# Swapping residues in a nanobody against a gammaproteobacterial lipoprotein

The target is a lipoprotein from Gammaproteobacteria.

Target sequence: MERRAFTSLLCLMLLGFQAQASSTYRCNSRLVSLEATTTEVRSKCGEPASSSLVGYKEVIDDYGYRQEVAVEEWIYGPNHGMLHFLRFEGSRLRGIRSRRGN

Starting nanobody, numbered sequentially along the chain: QVQLQESGGGLVQPGGSLRLSCAASGDVSSILLMGWYRQSPGKQRELVATINRKGDTFHVYSVKGRFTISRENAKNAWYLQMNSLKPEDTGVYYCHAYLRGRRGSWGQGTQVTVSS

Folding the sequences together gives this model.
Amino acid sequence: MERRAFTSLLCLMLLGFQAQASSTYRCNSRLVSLEATTTEVRSKCGEPASSSLVGYKEVIDDYGYRQEVAVEEWIYGPNHGMLHFLRFEGSRLRGIRSRRGN
Amino acid sequence: QVQLQESGGGLVQPGGSLRLSCAASGDVSSILLMGWYRQSPGKQRELVATINRKGDTFHVYSVKGRFTISRENAKNAWYLQMNSLKPEDTGVYYCHAYLRGRRGSWGQGTQVTVSS
């Protein structure tokens, strides 16, 4: 339990060592927040430069049953020297990481 | 399926230059974004640069001004021009293709050694 949760957090931290986690993503004049659906994000921000299945995650649904949802990573950019990584679990935005460069 | 093969690595003195190449075959039209990564001894693989289908580029701060990612559509090839090389640039360099809705593809890696 604690070790599994800690391992998950460690993996996320390793993936984002040079990236900043945030709760919103700005695409031009629009904002999307955590929990946004894939439909909302695509509507506001357009098609990502890349999207890929990165794994599956077990979640508990509204009825208490264990379900398995796809984990997808969408990449927006490069834009103005920035890359944005949006992680979806199922159809919900669960993580936003941005990296500065150029 | 997409297959990637890197080339162009080698031994070079500090201040020198190398050009890495990444040749793609198979379902190349499925590649939405190409990236170069590197792995130094005892460290995790890290992003170096990316280029999307529009030609927009991203380079990490540590290589800004020294490395340039590019692509040649006619040859299904991507390049990493590395100038002003430093010992800390030593590592295995990989190209990585980001694919629509699928797990991405990695090349085998090419060694870059900037002389001691």
């Amino acid at each position: 339990m604690e070790r599994r949760a800690f391992t998950s957090l460690l993996c996320l931290m390793l993936l984002g060592f040079q990236a900043q986690a945030s709760s919103t993503y700005r695409c031009n004049s629009r904002l999307v927040s955590l929990e946004a659906t894939t439909t909302e994000v695509r509507s506001k921000c357009g098609e990502p430069a890349s999207s890929s299945l990165v794994g599956y995650k077990e979640v508990i649904d509204d009825y208490g049953y264990r379900q398995e949802v796809a984990v997808e990573e969408w990449i927006y950019g490069p834009n103005h020297g920035m890359l944005h990584f949006l992680r979806f679990e199922g159809s919900r935005l669960r993580g936003i990481r941005s990296r500065r460069g150029n | 399926q997409v297959q990637l093969q890197e080339s162009g690595g080698g031994l070079v003195q500090p201040g020198g230059s190398l050009r890495l190449s990444c040749a793609a075959s198979g379902d190349v039209s499925s590649i939405l974004l190409m990236g170069w990564y590197r792995q130094s001894p005892g460290k995790q693989r890290e992003l170096v640069a990316t280029i999307n289908r529009k030609g927009d580029t991203f380079h990490v701060y540590s290589v800004k001004g020294r490395f340039t990612i590019s692509r040649e559509n006619a040859k299904n090839a991507w390049y990493l021009q590395m100038n002003s090389l430093k010992p800390e640039d030593t590592g295995v360099y990989y190209c990585h293709a980001y694919l629509r809705g699928r797990r991405g593809s990695w090349g085998q890696g090419t060694q870059v050694t900037v002389s001691s």

All structures and binding effects here come from computation, not measurement.

## L33R

The binder's Leu33, in CDR1, rests against target Ser50 and Ile75. Due to L33R, the predicted interaction is undermined. The model cannot place this variant reliably, probably because a charged group is a poor partner for the hydrophobic Ile75. The starting design remains the template.

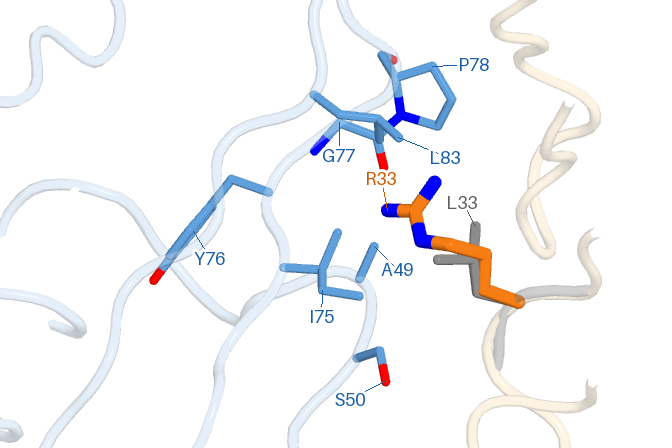
L33R overlaid on the earlier pose near target Ser50 and Ile75, with the old side chain gray, the new one orange and target residues blue. These views use one predicted model apiece and draw its polar contacts as dashes; the text follows the consensus of the predictions, so the two can differ.

## R102N

Binder Arg102, in CDR3, only grazes target Ser51, Ser52 and Leu53. In terms of predicted binding, R102N is neither a gain nor a loss, so the template stands. Asn102 hydrogen-bonds to Ser51, but the pose shifts and binder Leu33 and Phe58 lose contacts. The changes may cancel out.

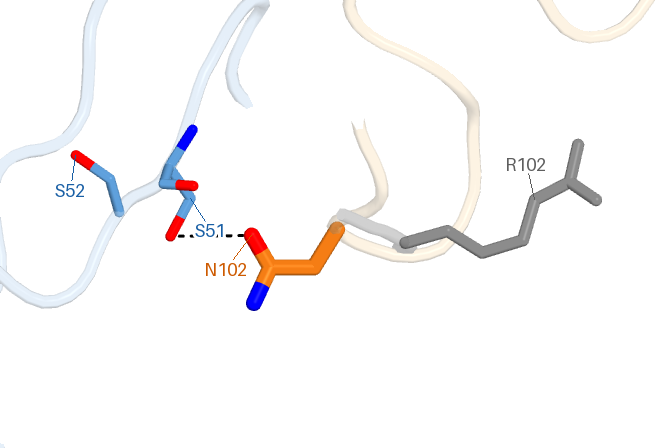
R102N beside target Ser51 and Ser52, with the old binder overlaid on the new pose.

## Y98F

Binder Tyr98, in CDR3, lies against target Ser50 and Ile75. Given Y98F, predicted binding rises, and this becomes the template. Phe98 keeps both contacts, while binder Leu33 trades those same partners for target Ala49. My guess is that the ring does the useful work and the hydroxyl is unwelcome beside Ile75.

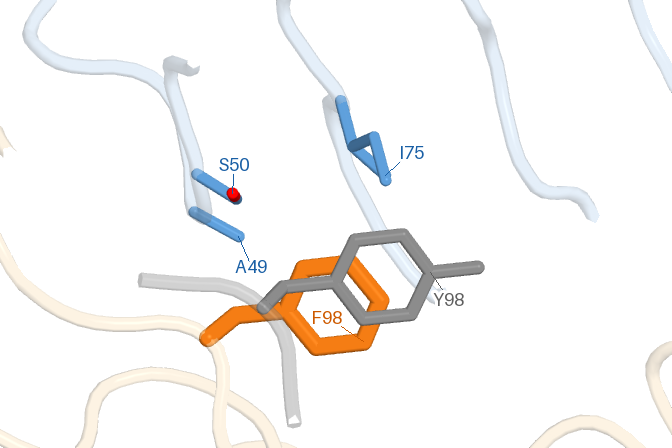
Y98F with target Ala49, Ser50 and Ile75.

## T50W and N52Y

In the binder's CDR2, Thr50 brushes target Pro78 and Leu83, and Asn52 leans on Pro78. In the T50W/N52Y variant, the modelled hold on the target is much weaker. No dependable pose emerges. Two large aromatics may overcrowd this patch, though neither swap can be blamed individually.

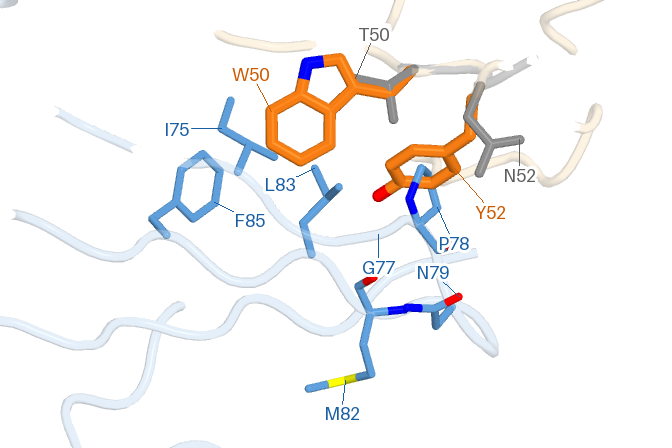
T50W and N52Y overlaid on the earlier pose near target Pro78 and Leu83.

## F58W and G101K

Binder Phe58, in CDR2, contacts target Pro78, Leu83, Arg99, Arg100 and Gly101. The binder's own Gly101, in CDR3, sits lightly against target Ser51. Comparing F58W/G101K with the template, the predicted advantage goes to the variant, and both swaps carry forward.

Trp58 keeps those contacts and adds a hydrogen bond to the backbone of target Gly81, which a phenyl ring cannot offer. Lys101 pairs backbone to backbone with Ser51, although its charge comes close to target Arg42. Elsewhere, binder Leu47 meets target Phe85, binder Leu99 makes a backbone hydrogen bond to target Ser52, and binder Arg100 forms a salt bridge with target Glu47. This variant alone cannot divide the credit.

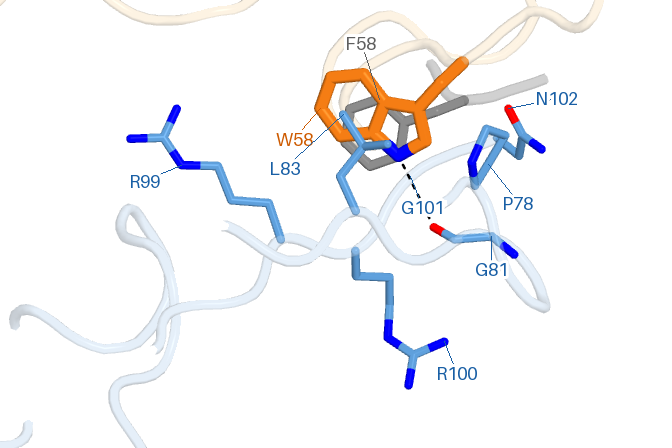
F58W among target Pro78, Gly81, Leu83 and Arg99 through Asn102.

## W58F

This swap returns binder Trp58, with its broad packing and its bond to target Gly81, to phenylalanine while keeping Lys101. Due to W58F, the computed interaction is weakened. Phe58 still packs widely, but the Gly81 bond disappears, the pose shifts, and the CDR3 bonds to target Ser51 and Ser52 are lost. So tryptophan contributes in its own right, perhaps by settling the whole binder into position, and it stays.

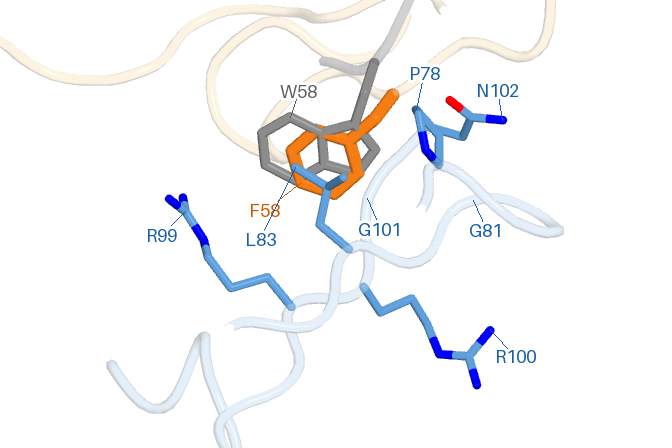
W58F near target Pro78, Gly81 and Leu83.

## W58G

Here the entire side chain of binder Trp58 is removed from the patch around target Pro78 and Leu83. For predicted binding, W58G is a long step backward from the template. The binder finds no convincing placement, presumably because glycine leaves nothing to cover that surface.

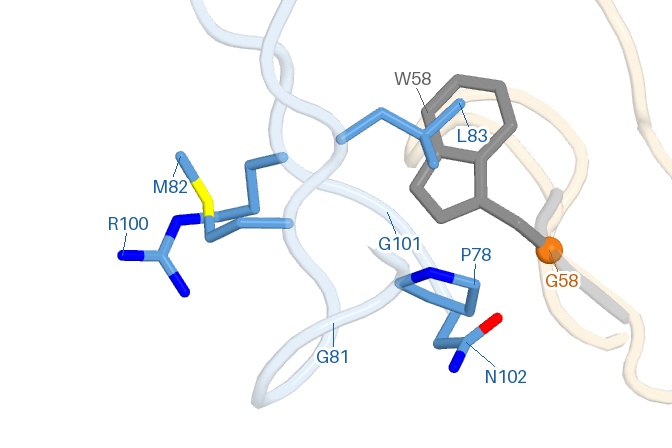
W58G overlaid on the earlier pose near target Pro78, Gly81 and Leu83.

## F98W and R102Q

Binder Phe98 sits on target Ser50 and Ile75, and binder Arg102 now pairs its backbone with target Leu53. Given F98W and R102Q, predicted binding drops sharply. The pose is too uncertain to read contacts from. Since asparagine was tolerated at 102 earlier, I suspect the larger ring at 98, but the swaps are not separated.

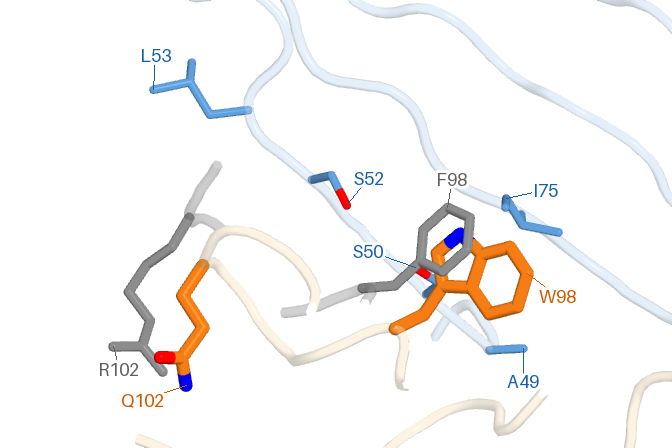
F98W and R102Q near target Ser50, Leu53 and Ile75.

## F98V and G104S

These swaps replace binder Phe98, on target Ser50 and Ile75, and binder Gly104, which skims target Leu53 from CDR3. In the F98V/G104S variant, the predicted hold is far weaker. Val98 reaches only target Ala49, Ser104 has no lasting contact, and the shifted pose costs binder Trp58 its Gly81 bond. Valine may be too short to stand in for the ring, though Ser104 could contribute.

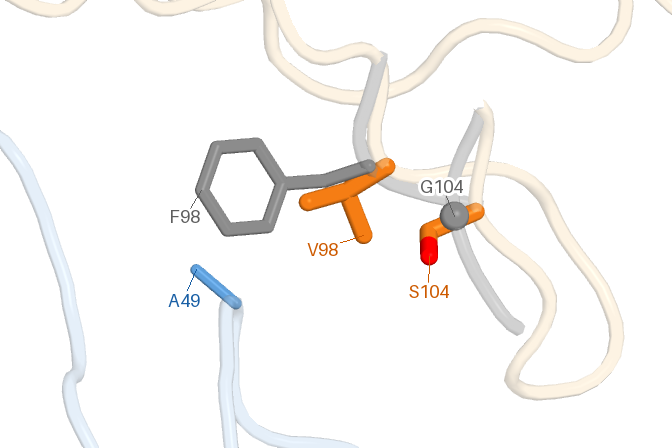
F98V and G104S with target Ala49, the old binder overlaid on the new pose.

## R102E

Binder Arg102 holds target Leu53 through a backbone hydrogen bond. Between R102E and the template, the predicted advantage goes to the template by a wide margin. Glu102 makes the same bond, so the contacts do not explain the loss. Neutral asparagine was acceptable on the starting design, which suggests that gaining a negative charge matters more than losing a positive one.

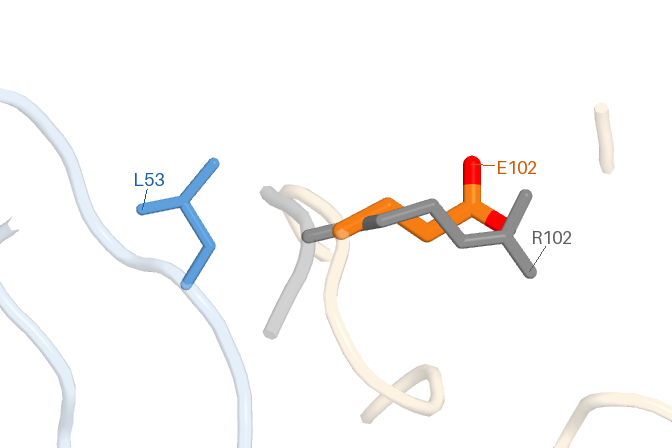
R102E beside target Leu53, with the old binder overlaid on the new pose.

## R100L and G104R

Binder Arg100, in CDR3, forms a salt bridge with target Glu47 while lying near the like-charged target Arg42. Binder Gly104 hardly reaches target Leu53. Due to R100L and G104R, the modelled interaction is badly undermined, and no reliable pose remains. Leucine cannot form the salt bridge, and arginine adds bulk where there was no side chain, so either could be responsible.

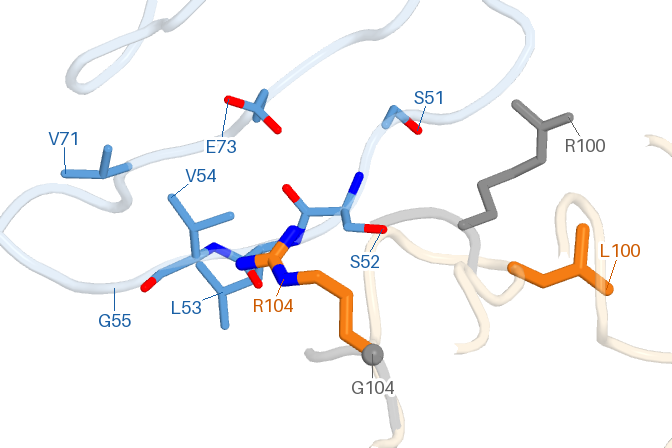
R100L and G104R overlaid on the earlier pose near target Ser51 through Gly55 and Glu73.

## W58F and G104S

This pair changes binder Trp58, bonded to target Gly81, and binder Gly104, at the edge of target Leu53. In predicted binding, W58F/G104S is a step backward. The pose shifts, the Gly81 bond and the salt bridge to target Glu47 go, and Ser104 finds no steady partner. The outcome resembles W58F alone, hinting that Ser104 costs little and that Val98 was the main problem in F98V/G104S.

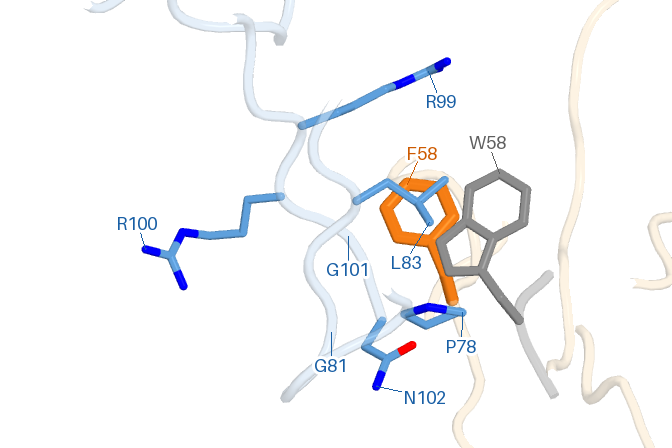
W58F from this pair, near target Pro78, Gly81 and Leu83.

## W58T

Threonine now takes the place of binder Trp58, which spans target Pro78, Leu83 and Arg99 through Gly101. Given W58T, computed binding falls steeply, with no trustworthy pose. Threonine can donate a hydrogen bond but is probably too small to bridge this patch. The predicted order here is tryptophan, then phenylalanine, with glycine and threonine far behind.

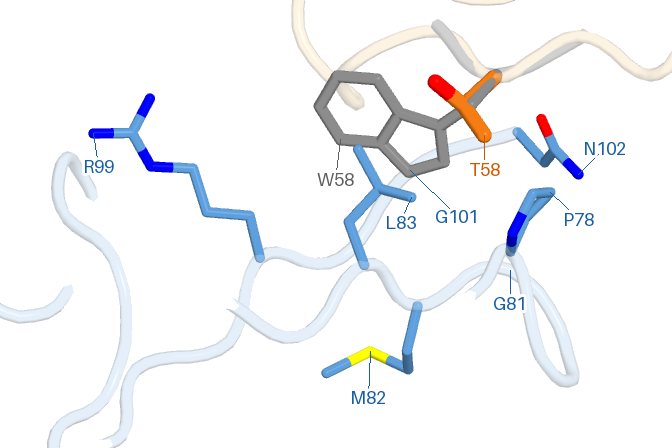
W58T overlaid on the earlier pose near target Pro78, Gly81 and Leu83.

## L33M

In the current template, binder Leu33 makes only glancing contact with target Ser50 and Ile75. In the L33M variant, the predicted hold is stronger, making this the new template. Met33 packs against both residues and target Ala49. Its longer, flexible side chain likely closes the gap without the charge that arginine brought.

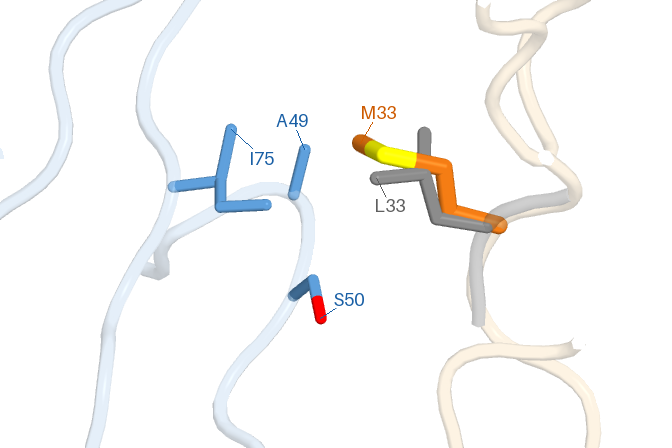
L33M against target Ala49, Ser50 and Ile75, with the old binder overlaid on the new pose.

## R103H

Binder Arg103, in CDR3, hydrogen-bonds to the backbone of target Val54. R103H versus the template is a predicted tie, so arginine stays. His103 bonds to the backbone of target Leu53 instead and packs against Leu53 and Val54, apparently an even trade.

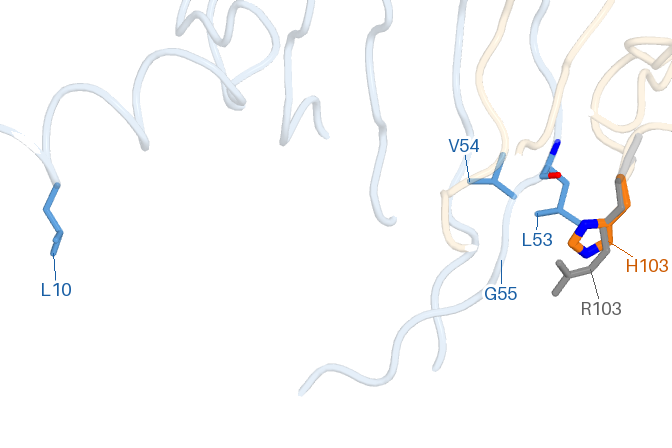
R103H near target Leu53, Val54 and Gly55.

## L32N and T57N

Binder Leu32, in CDR1, rests on target Ser50, while binder Thr57, in CDR2, grazes target Pro78 and Asn102. Due to L32N and T57N, the predicted interaction is greatly weakened. Asn32 exchanges its packing for a hydrogen bond to the backbone of target Ala49, and Asn57 remains peripheral. Binder Asp56 leaves Pro78, while binder Glu46 gains a salt bridge with target Arg99. The new polar contacts may not repay the lost packing, but neither swap is isolated.

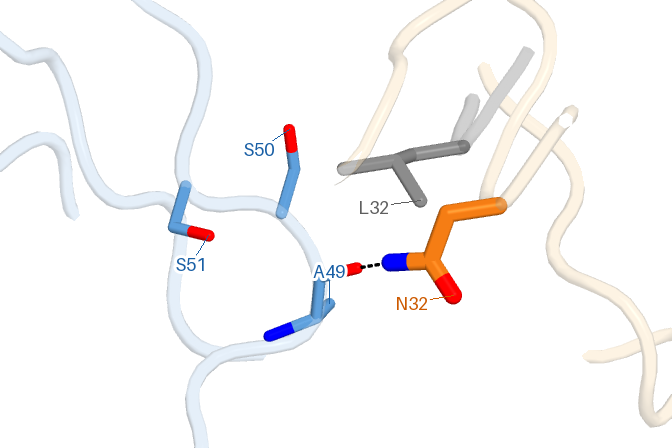
L32N beside target Ala49, Ser50 and Ser51.

## L32N and W58F

Binder Leu32 lies on target Ser50, and binder Trp58 now bonds to the backbones of both target Gly81 and Arg99. In terms of predicted binding, L32N/W58F is a major step backward, leaving no credible pose. W58F alone cost less on the previous template, and both L32N pairs fare very poorly, which casts suspicion on Asn32 without proving it.

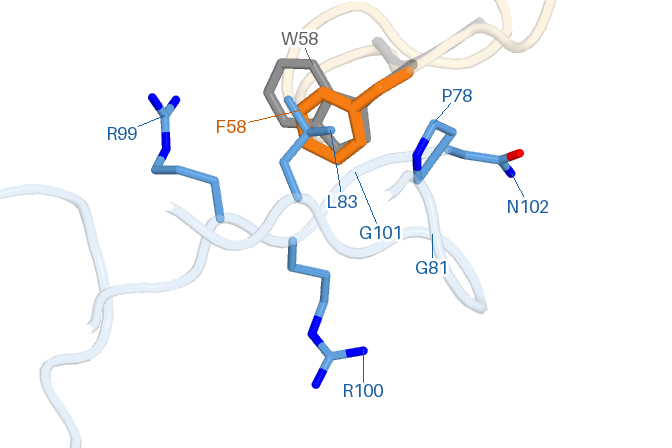
W58F from this pair, overlaid on the earlier pose near target Pro78, Gly81 and Arg99.

## The best design overall

The best design carries L33M, F58W, Y98F and G101K. It is predicted to bind far better than the start, with moderate confidence in the modelled interface.

Final sequence: QVQLQESGGGLVQPGGSLRLSCAASGDVSSILMMGWYRQSPGKQRELVATINRKGDTWHVYSVKGRFTISRENAKNAWYLQMNSLKPEDTGVYYCHAFLRKRRGSWGQGTQVTVSS

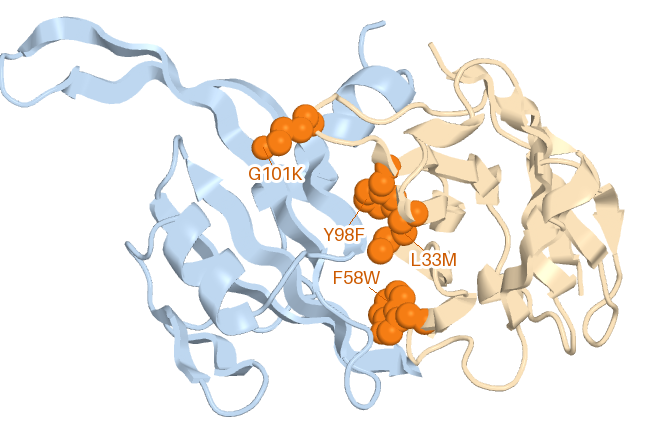
The final complex, with the target pale blue, the binder pale orange and side chains that differ from the start as orange spheres.

## What this target wants

The predictions favor tryptophan at binder position 58, where a broad ring covers the target's Pro78 and Leu83 patch and hydrogen-bonds to its backbone. Around target Ser50 and Ile75, they favor uncharged, hydrophobic side chains at binder positions 33 and 98, methionine and phenylalanine respectively, probably helped by leucine at 32.

The binder's CDR3 follows the target strand from Ser51 to Val54, largely through hydrogen bonds involving backbone atoms. That may be why Asn102 and His103 are each tolerated in the binder. Its Lys101 is retained, but was never tested alone.

The predictions argue against small residues at binder position 58, arginine at 33 and glutamate at 102. Also treat bulky aromatics at 50 and 52, tryptophan or valine at 98, asparagine at 32, and R100L with G104R cautiously, remembering that the evidence against these comes only from paired swaps.